# Design review: a nanobody against a NUDIX hydrolase

Target, a NUDIX hydrolase from Alphaproteobacteria: MGDRKNTVQHAALPFRMTETGPQILLVTSRETRRWIIPKGWSKKNVEPHEMAAIEAFEEAGVRGKVKKKAVGEYRYDKRLDDGSTITCDVSVFPLEVSTELPDWPERTQRDRRWFPPAEAAMVISEPGLVDIFQKLAVKWED

Starting nanobody, numbered sequentially along the chain: QVQLQESGGGLVQAGGSLRLSCAASGSISSFYFTGWYRQAPGKQREFVAISNISSLFYAGSVKGRFTISRDNAKNTVYLQMNSLEPEDTAVYYCNVANGPDDYWGQGTQVTVSA

Structure prediction before any mutation:
């Protein structure tokens, strides 16, 4: 009973490989200033990994090679402009950054910072996203 | 493997209009992003207008005055610039990208005199 509306988002997990190890790029959310990964709503005529790459540029000003296959998914509660809350399902696509632009659509609305994976896991709020960071960190050790 | 060539720049009086064109040497229909950036002397390159698969974005300073469009059959991206102001003086760069593939034109000078 009742209409439960799950809404689907696609996220990029921007990363780079450095001499001291992998790093993950996070951005701050616009209103609550929490560290998150870039994400946006699914669209009918846009593949999920393409949507993730689009959002990585729009929100974080980065471009790179995005994996077509999601590494995982997580859920979070999103507060809408009217104060209501919906549950979002987010599929996550690794994106190896090749370009960081100094100006991008949301530059004045968000901070952008590179973190080692363990530190990234400590600053984000979503437990399911922590699990994804750990999964990727293990893969990157190979 | 895609080369971009801008045209349509030049000197124009404040209040005037220019239309920039960016001809690509190959198909642009598969690129996620097409856009225009600009750089004035002593400043960082800033975005002007960006088109992706689903959305258009304009820098606040040009919104309502500039319009990006493209013609996939001609592999050309356009920037219509109306109500030009001296602050619009810059080198304008065309960009197309699909992630790791990121191509830039060499730029065209736009100079707006008072």
């Amino acid at each position: 009973m009742g209409d439960r509306k799950n809404t689907v988002q696609h996220a990029a997990l921007p990363f780079r490989m450095t001499e001291t190890g992998p790093q993950i790029l996070l951005v701050t959310s616009r209103e609550t200033r929490r560290w998150i990964i870039p994400k946006g709503w699914s669209k009918k005529n846009v593949e999920p990994h393409e949507m993730a790459a689009i959002e990585a540029f729009e929100e974080a000003g980065v471009r790179g090679k995005v994996k077509k296959k999601a590494v995982g998914e997580y859920r979070y509660d999103k507060r809408l402009d009217d104060g209501s809350t919906i549950t979002c399902d987010v599929s996550v696509f690794p994106l190896e950054v090749s370009t960081e632009l100094p100006d991008w659509p949301e530059r004045t609305q968000r901070d952008r910072r590179w973190f080692p994976p363990a530190e990234a896991a400590m600053v984000i709020s979503e437990p399911g996203l922590v699990d994804i960071f750990q999964k990727l960190a293990v893969k990157w050790e190979d | 493997q895609v080369q971009l060539q801008e045209s349509g720049g030049g000197l124009v009086q404040a209040g005037g209009s220019l239309r920039l064109s960016c001809a690509a040497s190959g198909s642009i229909s598969s690129f996620y992003f097409t856009g225009w950036y600009r750089q004035a002397p002593g400043k960082q390159r800033e975005f002007v207008a960006i088109s992706n698969i689903s959305s258009l974005f304009y820098a606040g300073s040009v919104k309502g005055r500039f319009t990006i469009s493209r013609d996939n059959a001609k592999n050309t991206v356009y920037l219509q610039m109306n109500s030009l102001e001296p602050e619009d003086t810059a080198v304008y760069y065309c960009n197309v990208a699909n992630g790791p593939d990121d191509y830039w034109g060499q730029g065209t000078q736009v100079t707006v005199s008072a």

All structures and changes in binding here were predicted by a computational model, not measured.

## Variant 1: positions 32, 33, 50 and 100

Swapping Y to R at position 32, F to V at 33, I to V at 50 and P to T at 100 was predicted to weaken binding greatly against the starting design, the first reference. In that design, binder Y32 lay against target E50, F33 against target I54, F57 and R63, I50 against target F57 and P105, and P100 against target K65. The variant could not be placed reliably, so lost hydrophobic bulk is only a possible cause.

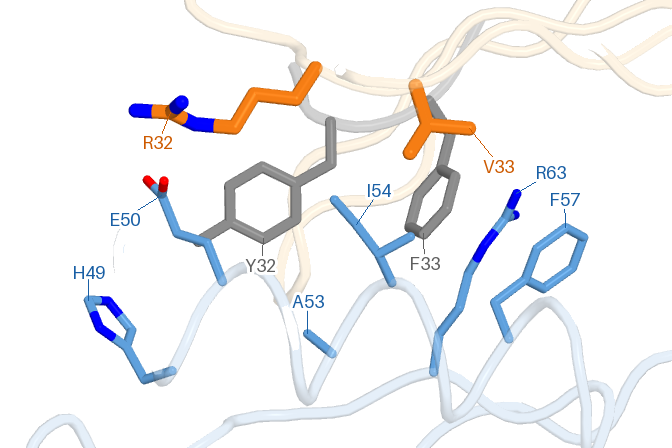
Y to R at 32 and F to V at 33, overlaid on the earlier pose, with old side chains gray, new ones orange and target residues, including E50, I54, F57 and R63, blue. Throughout, dashed lines are the polar contacts of just the one model drawn; a bond that most other predictions lack is treated as absent in the text.

## Variant 2: positions 52, 57, 97 and 99

For N to L at position 52, F to Y at 57, A to V at 97 and G to L at 99, the predicted effect was negative. Leucine cannot reproduce the side-chain hydrogen bond from binder N52 to target E58. With no dependable pose, however, that loss could not be separated from the other swaps.

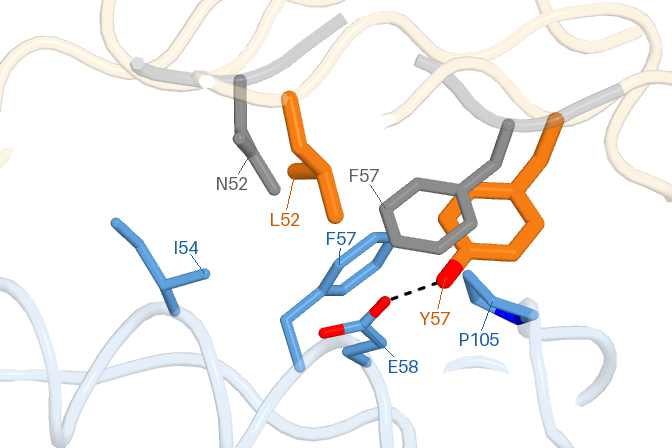
F to Y at 57 and N to L at 52, beside target I54, F57, E58 and P105.

## Variant 3: positions 32, 50 and 97

Together, Y to W at position 32, I to V at 50 and A to P at 97 were predicted to weaken binding. All three original residues touched the target, binder A97 resting on target R63. Proline may have constrained CDR3 unfavorably, but the modelled complex was too uncertain to tell.

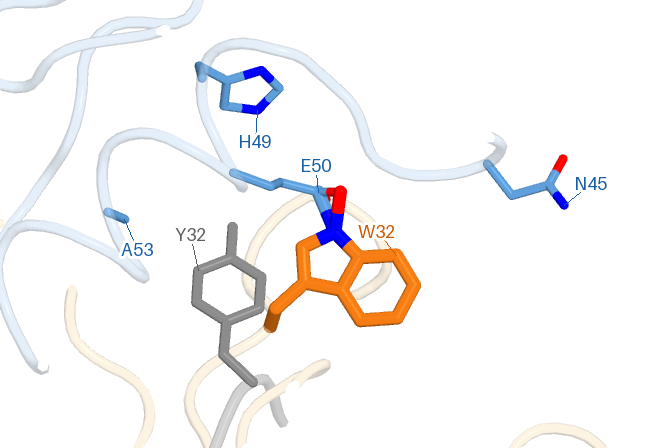
Y to W at 32, near target N45, H49, E50 and A53.

## Variant 4: positions 33, 53 and 57

Swapping F to A at position 33, I to V at 53 and F to V at 57 had a strongly negative predicted effect. Each swap shrank a side chain that had covered part of the target helix carrying I54, F57 and E58. Too little nonpolar surface may have remained, though no trustworthy pose emerged to show it.

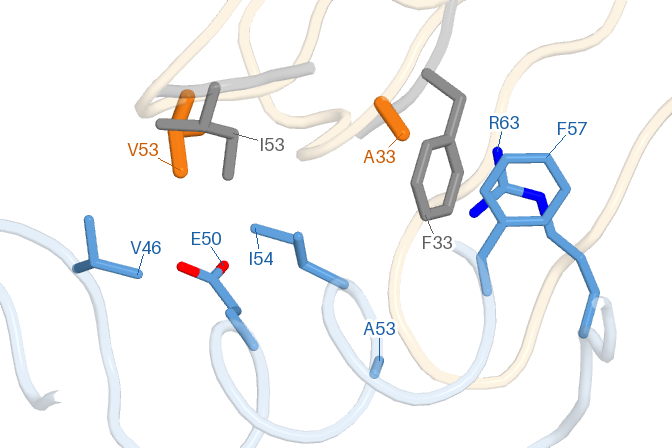
F to A at 33 and I to V at 53, with target V46, I54, F57 and R63.

## Variant 5: position 53

Alone, I to V at position 53 left predicted binding about unchanged and was not kept. Isoleucine had reached target V46 and I54, while the shorter valine retained only V46. The extra methyl group therefore seemed dispensable, pointing to the phenylalanine swaps as the likelier trouble in variant 4.

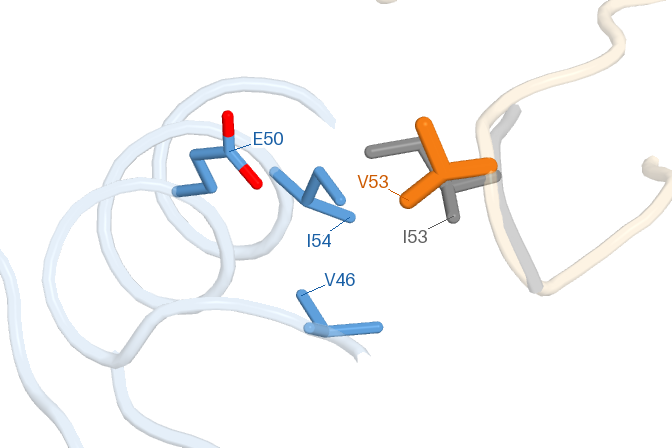
I to V at 53, next to target V46, E50 and I54.

## Variant 6: position 33

The predicted effect of F to L at position 33 was roughly neutral, and the reference stood. Phenylalanine had contacted target I54, F57 and R63, but leucine met target V123 in a different pose. The tie was thus no evidence that leucine could do the ring's job at the original site.

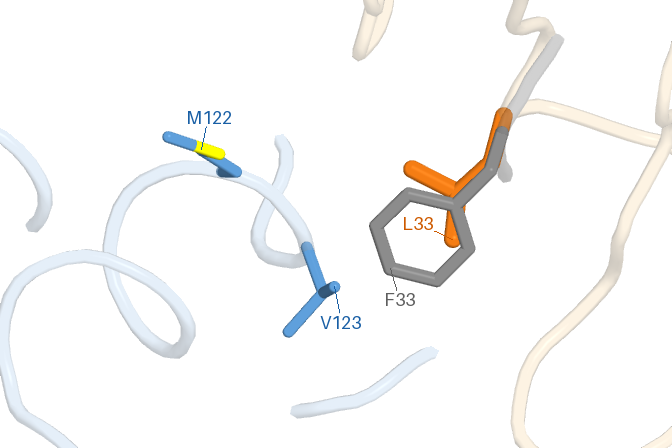
F to L at 33, with the old binder overlaid on the new pose by target M122 and V123.

## Variant 7: position 57

Swapping F to T at position 57 was predicted to strengthen binding, and this variant became the reference. The binder's ring had leaned on target E58 and P105, whereas threonine touched only P105. A small polar group may have suited the acidic neighborhood in this version of CDR2, but the contacts alone did not explain the gain.

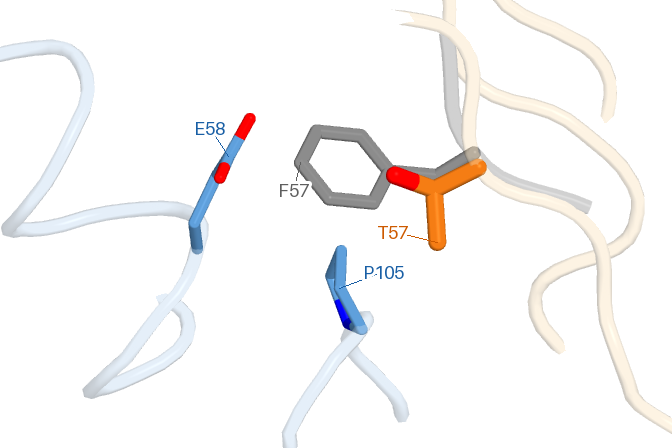
F to T at 57, alongside target E58 and P105.

## Variant 8: positions 95, 97, 99 and 100

Four CDR3 swaps, N to E at position 95, A to W at 97, G to Y at 99 and P to R at 100, were predicted to weaken binding. Binder E95 turned a hydrogen bond to target R63 into a salt bridge, but binder D102 lost its own bridge to that arginine. Binder W97 and Y99 both reached target A53, while R100 only grazed target K65, where proline had packed. The new contacts apparently did not repay what was disturbed.

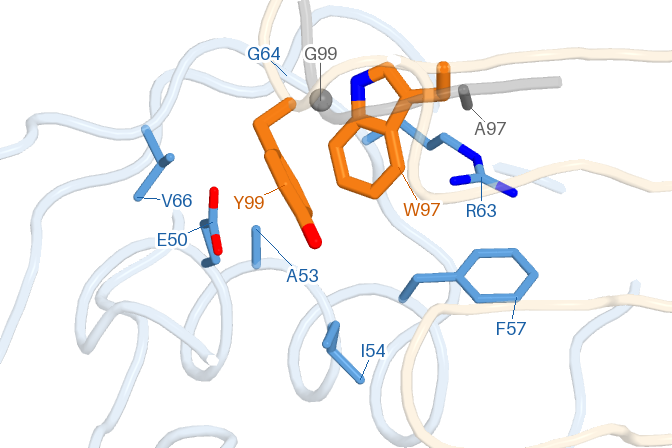
G to Y at 99 and A to W at 97, among target residues including E50, A53, R63 and G64.

## Variant 9: positions 33, 54 and 99

With F to L at position 33, S to A at 54 and G to T at 99, the predicted effect was sharply negative. Binder L33 gave up target I54 and F57 and scarcely reached R63, and binder A54 lacked serine's hydrogen bond to target K43. Either loss could have outweighed the new contact between binder T99 and target V66.

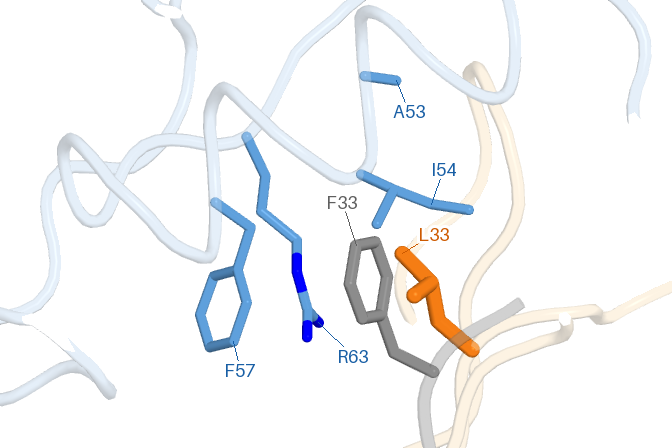
F to L at 33, facing target A53, I54, F57 and R63.

## Variant 10: positions 32, 53, 98 and 100

Swapping Y to I at position 32, I to L at 53, N to S at 98 and P to L at 100 had a positive predicted effect, and all four were carried forward. Binder I32 kept target E50 and added I54, while binder L53 traded target V46 for E50. Binder L100 stayed on target K65, and position 98 still had no stable partner. Target R63 gained a hydrogen bond from binder Y37 but lost its salt bridge with binder D102. Better aliphatic packing along the helix may have helped, although no swap was isolated.

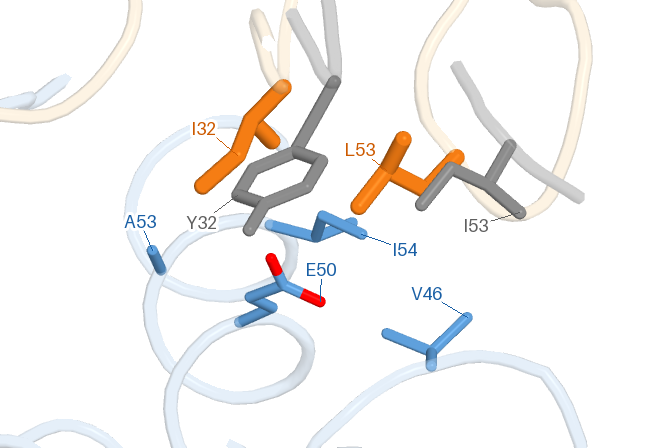
Y to I at 32 and I to L at 53, with target V46, E50, A53 and I54.

## Variant 11: position 33

The single swap of F to W at position 33 was predicted to strengthen binding, making it the reference. Tryptophan preserved the contacts with target I54, F57 and R63 and extended to A53, and binder L53 picked up target V46. The broader ring plausibly covered this largely nonpolar patch more fully.

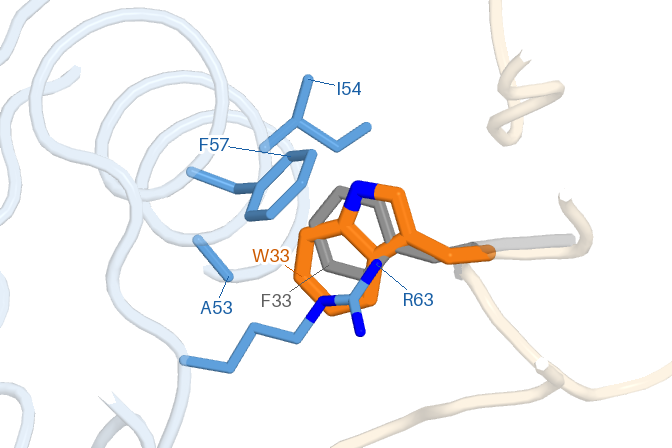
F to W at 33, against target A53, I54, F57 and R63.

## Variant 12: positions 33, 54, 97 and 102

Binding was predicted to weaken severely with W to D at position 33, S to D at 54, A to K at 97 and D to T at 102. The swaps removed the large ring and altered the binder's hydrogen-bond partners for target K43 and T99. In the old pose, binder D33 would have faced hydrophobic residues and K97 the like-charged target R63. These remain inferences, since no reliable new pose was found.

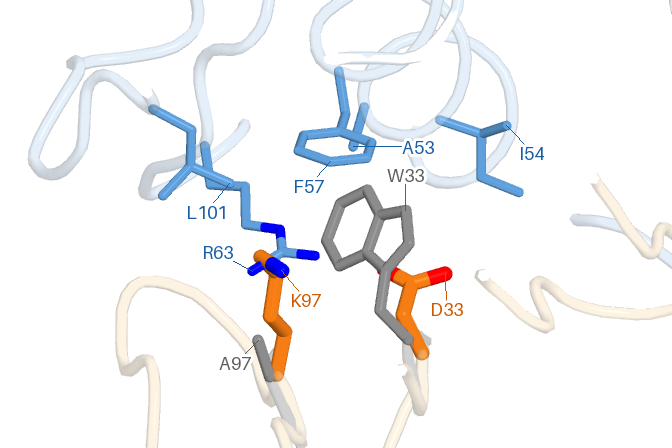
W to D at 33 and A to K at 97, overlaid on the earlier pose near target I54, F57, R63 and L101.

## Variant 13: positions 33, 52 and 57

The predicted effect of W to F at position 33, N to Y at 52 and T to F at 57 was positive, giving a new reference. Binder F33 held target F57 and R63 and added L101, letting go of A53 and I54. Binder Y52 covered those two and target F57, giving up asparagine's hydrogen bond to target E58. Binder F57 spanned target I54, F57, E58 and P105, where threonine had met only P105. The three rings seemed to share the surface, which may explain why two earlier gains could be reversed.

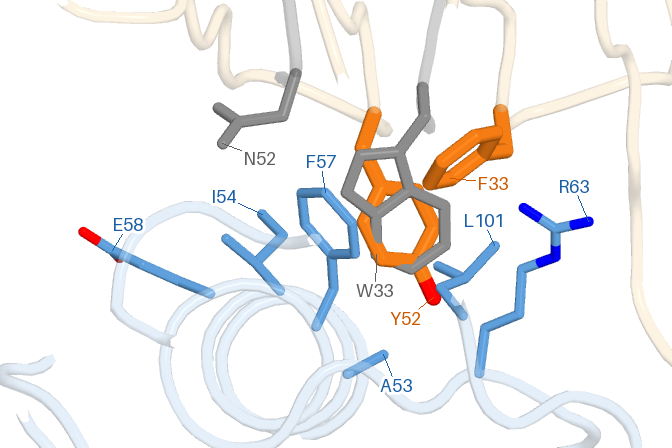
W to F at 33 and N to Y at 52, around target A53, I54, F57, E58, R63 and L101.

## Variant 14: position 57

Swapping F to I at position 57 was predicted to weaken binding greatly. Isoleucine retained target F57 but lost I54, E58 and P105. The pose shifted, parting binder F33 from target L101 and breaking the backbone hydrogen bond from binder F47 to target D103. A branched side chain apparently could not bridge helix and loop as the flat ring had.

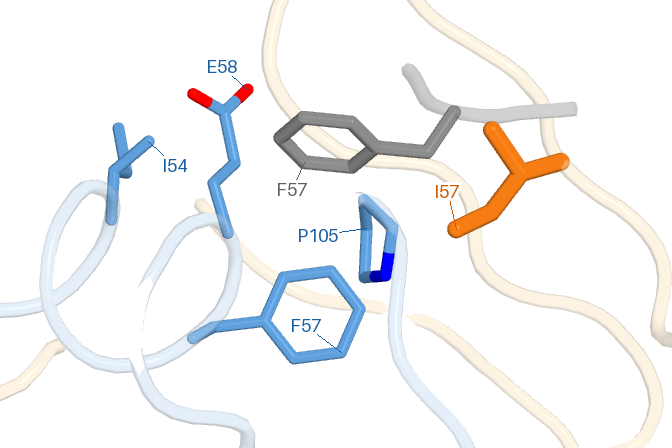
F to I at 57, opposite target I54, F57, E58 and P105.

## Variant 15: positions 53, 54, 99 and 100

Combining L to I at position 53, S to G at 54, G to A at 99 and L to F at 100 gave a negative predicted effect. Binder I53 exchanged target E50 for V46, and binder G54 had no lasting contact. The backbone hydrogen bond at binder position 99 moved from target S98 to V66, and binder F100 settled on target K65. The pose also slid away from target L101 and P102, perhaps costing more than the new contacts returned.

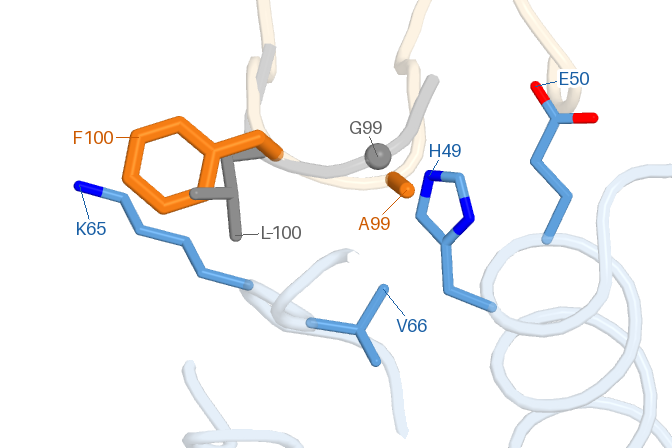
G to A at 99 and L to F at 100, with the old binder overlaid on the new pose near target K65 and V66.

## Variant 16: position 57

For F to L at position 57, the predicted effect was strongly negative. Leucine kept target F57 and P105 but not I54 or E58, and the binder again shifted off target L101 and P102. Together with variant 14, this suggested that hydrophobicity alone could not replace the ring in this background.

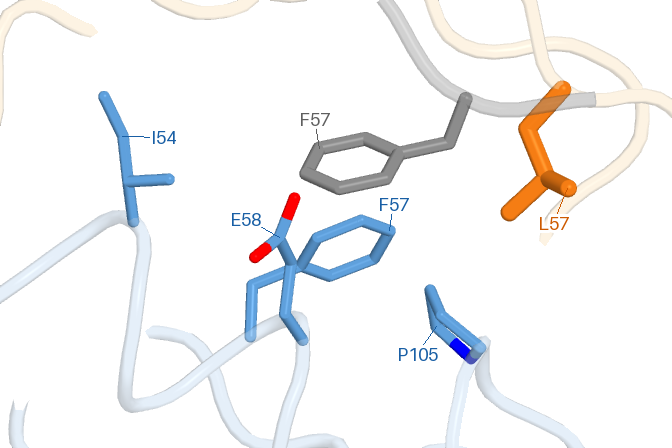
F to L at 57, with target I54, F57, E58 and P105.

## The final design and what the target wants

Variant 13 was the best overall and was predicted to bind far more strongly than the start. It carried Y to I at position 32, N to Y at 52, I to L at 53, N to S at 98 and P to L at 100.

Final sequence: QVQLQESGGGLVQAGGSLRLSCAASGSISSFIFTGWYRQAPGKQREFVAISYLSSLFYAGSVKGRFTISRDNAKNTVYLQMNSLEPEDTAVYYCNVASGLDDYWGQGTQVTVSA

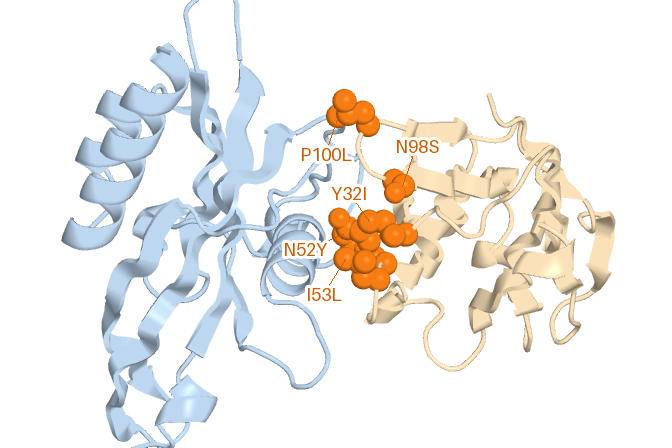
The whole final complex, with the target pale blue, the binder pale orange and side chains that differ from the start as orange spheres.

The predictions favored aromatic side chains at binder positions 33, 52 and 57, covering target A53, I54 and F57 and reaching the loop at L101 and P105. These preferences depended on context: threonine beat phenylalanine at 57 in the starting design, yet isoleucine and leucine fell far short of it in the final one. Aliphatic residues at 32 and 53 accompanied a gain, without individual proof.

Around that core, binder Y37 and F47 held the target loop at D103, while binder N95, a small A97 and an acidic D102 surrounded target R63. The predictions argued against small or charged residues at 33, bulky additions to CDR3 and shifts away from target L101 and P102, though the first two warnings rest on combined swaps.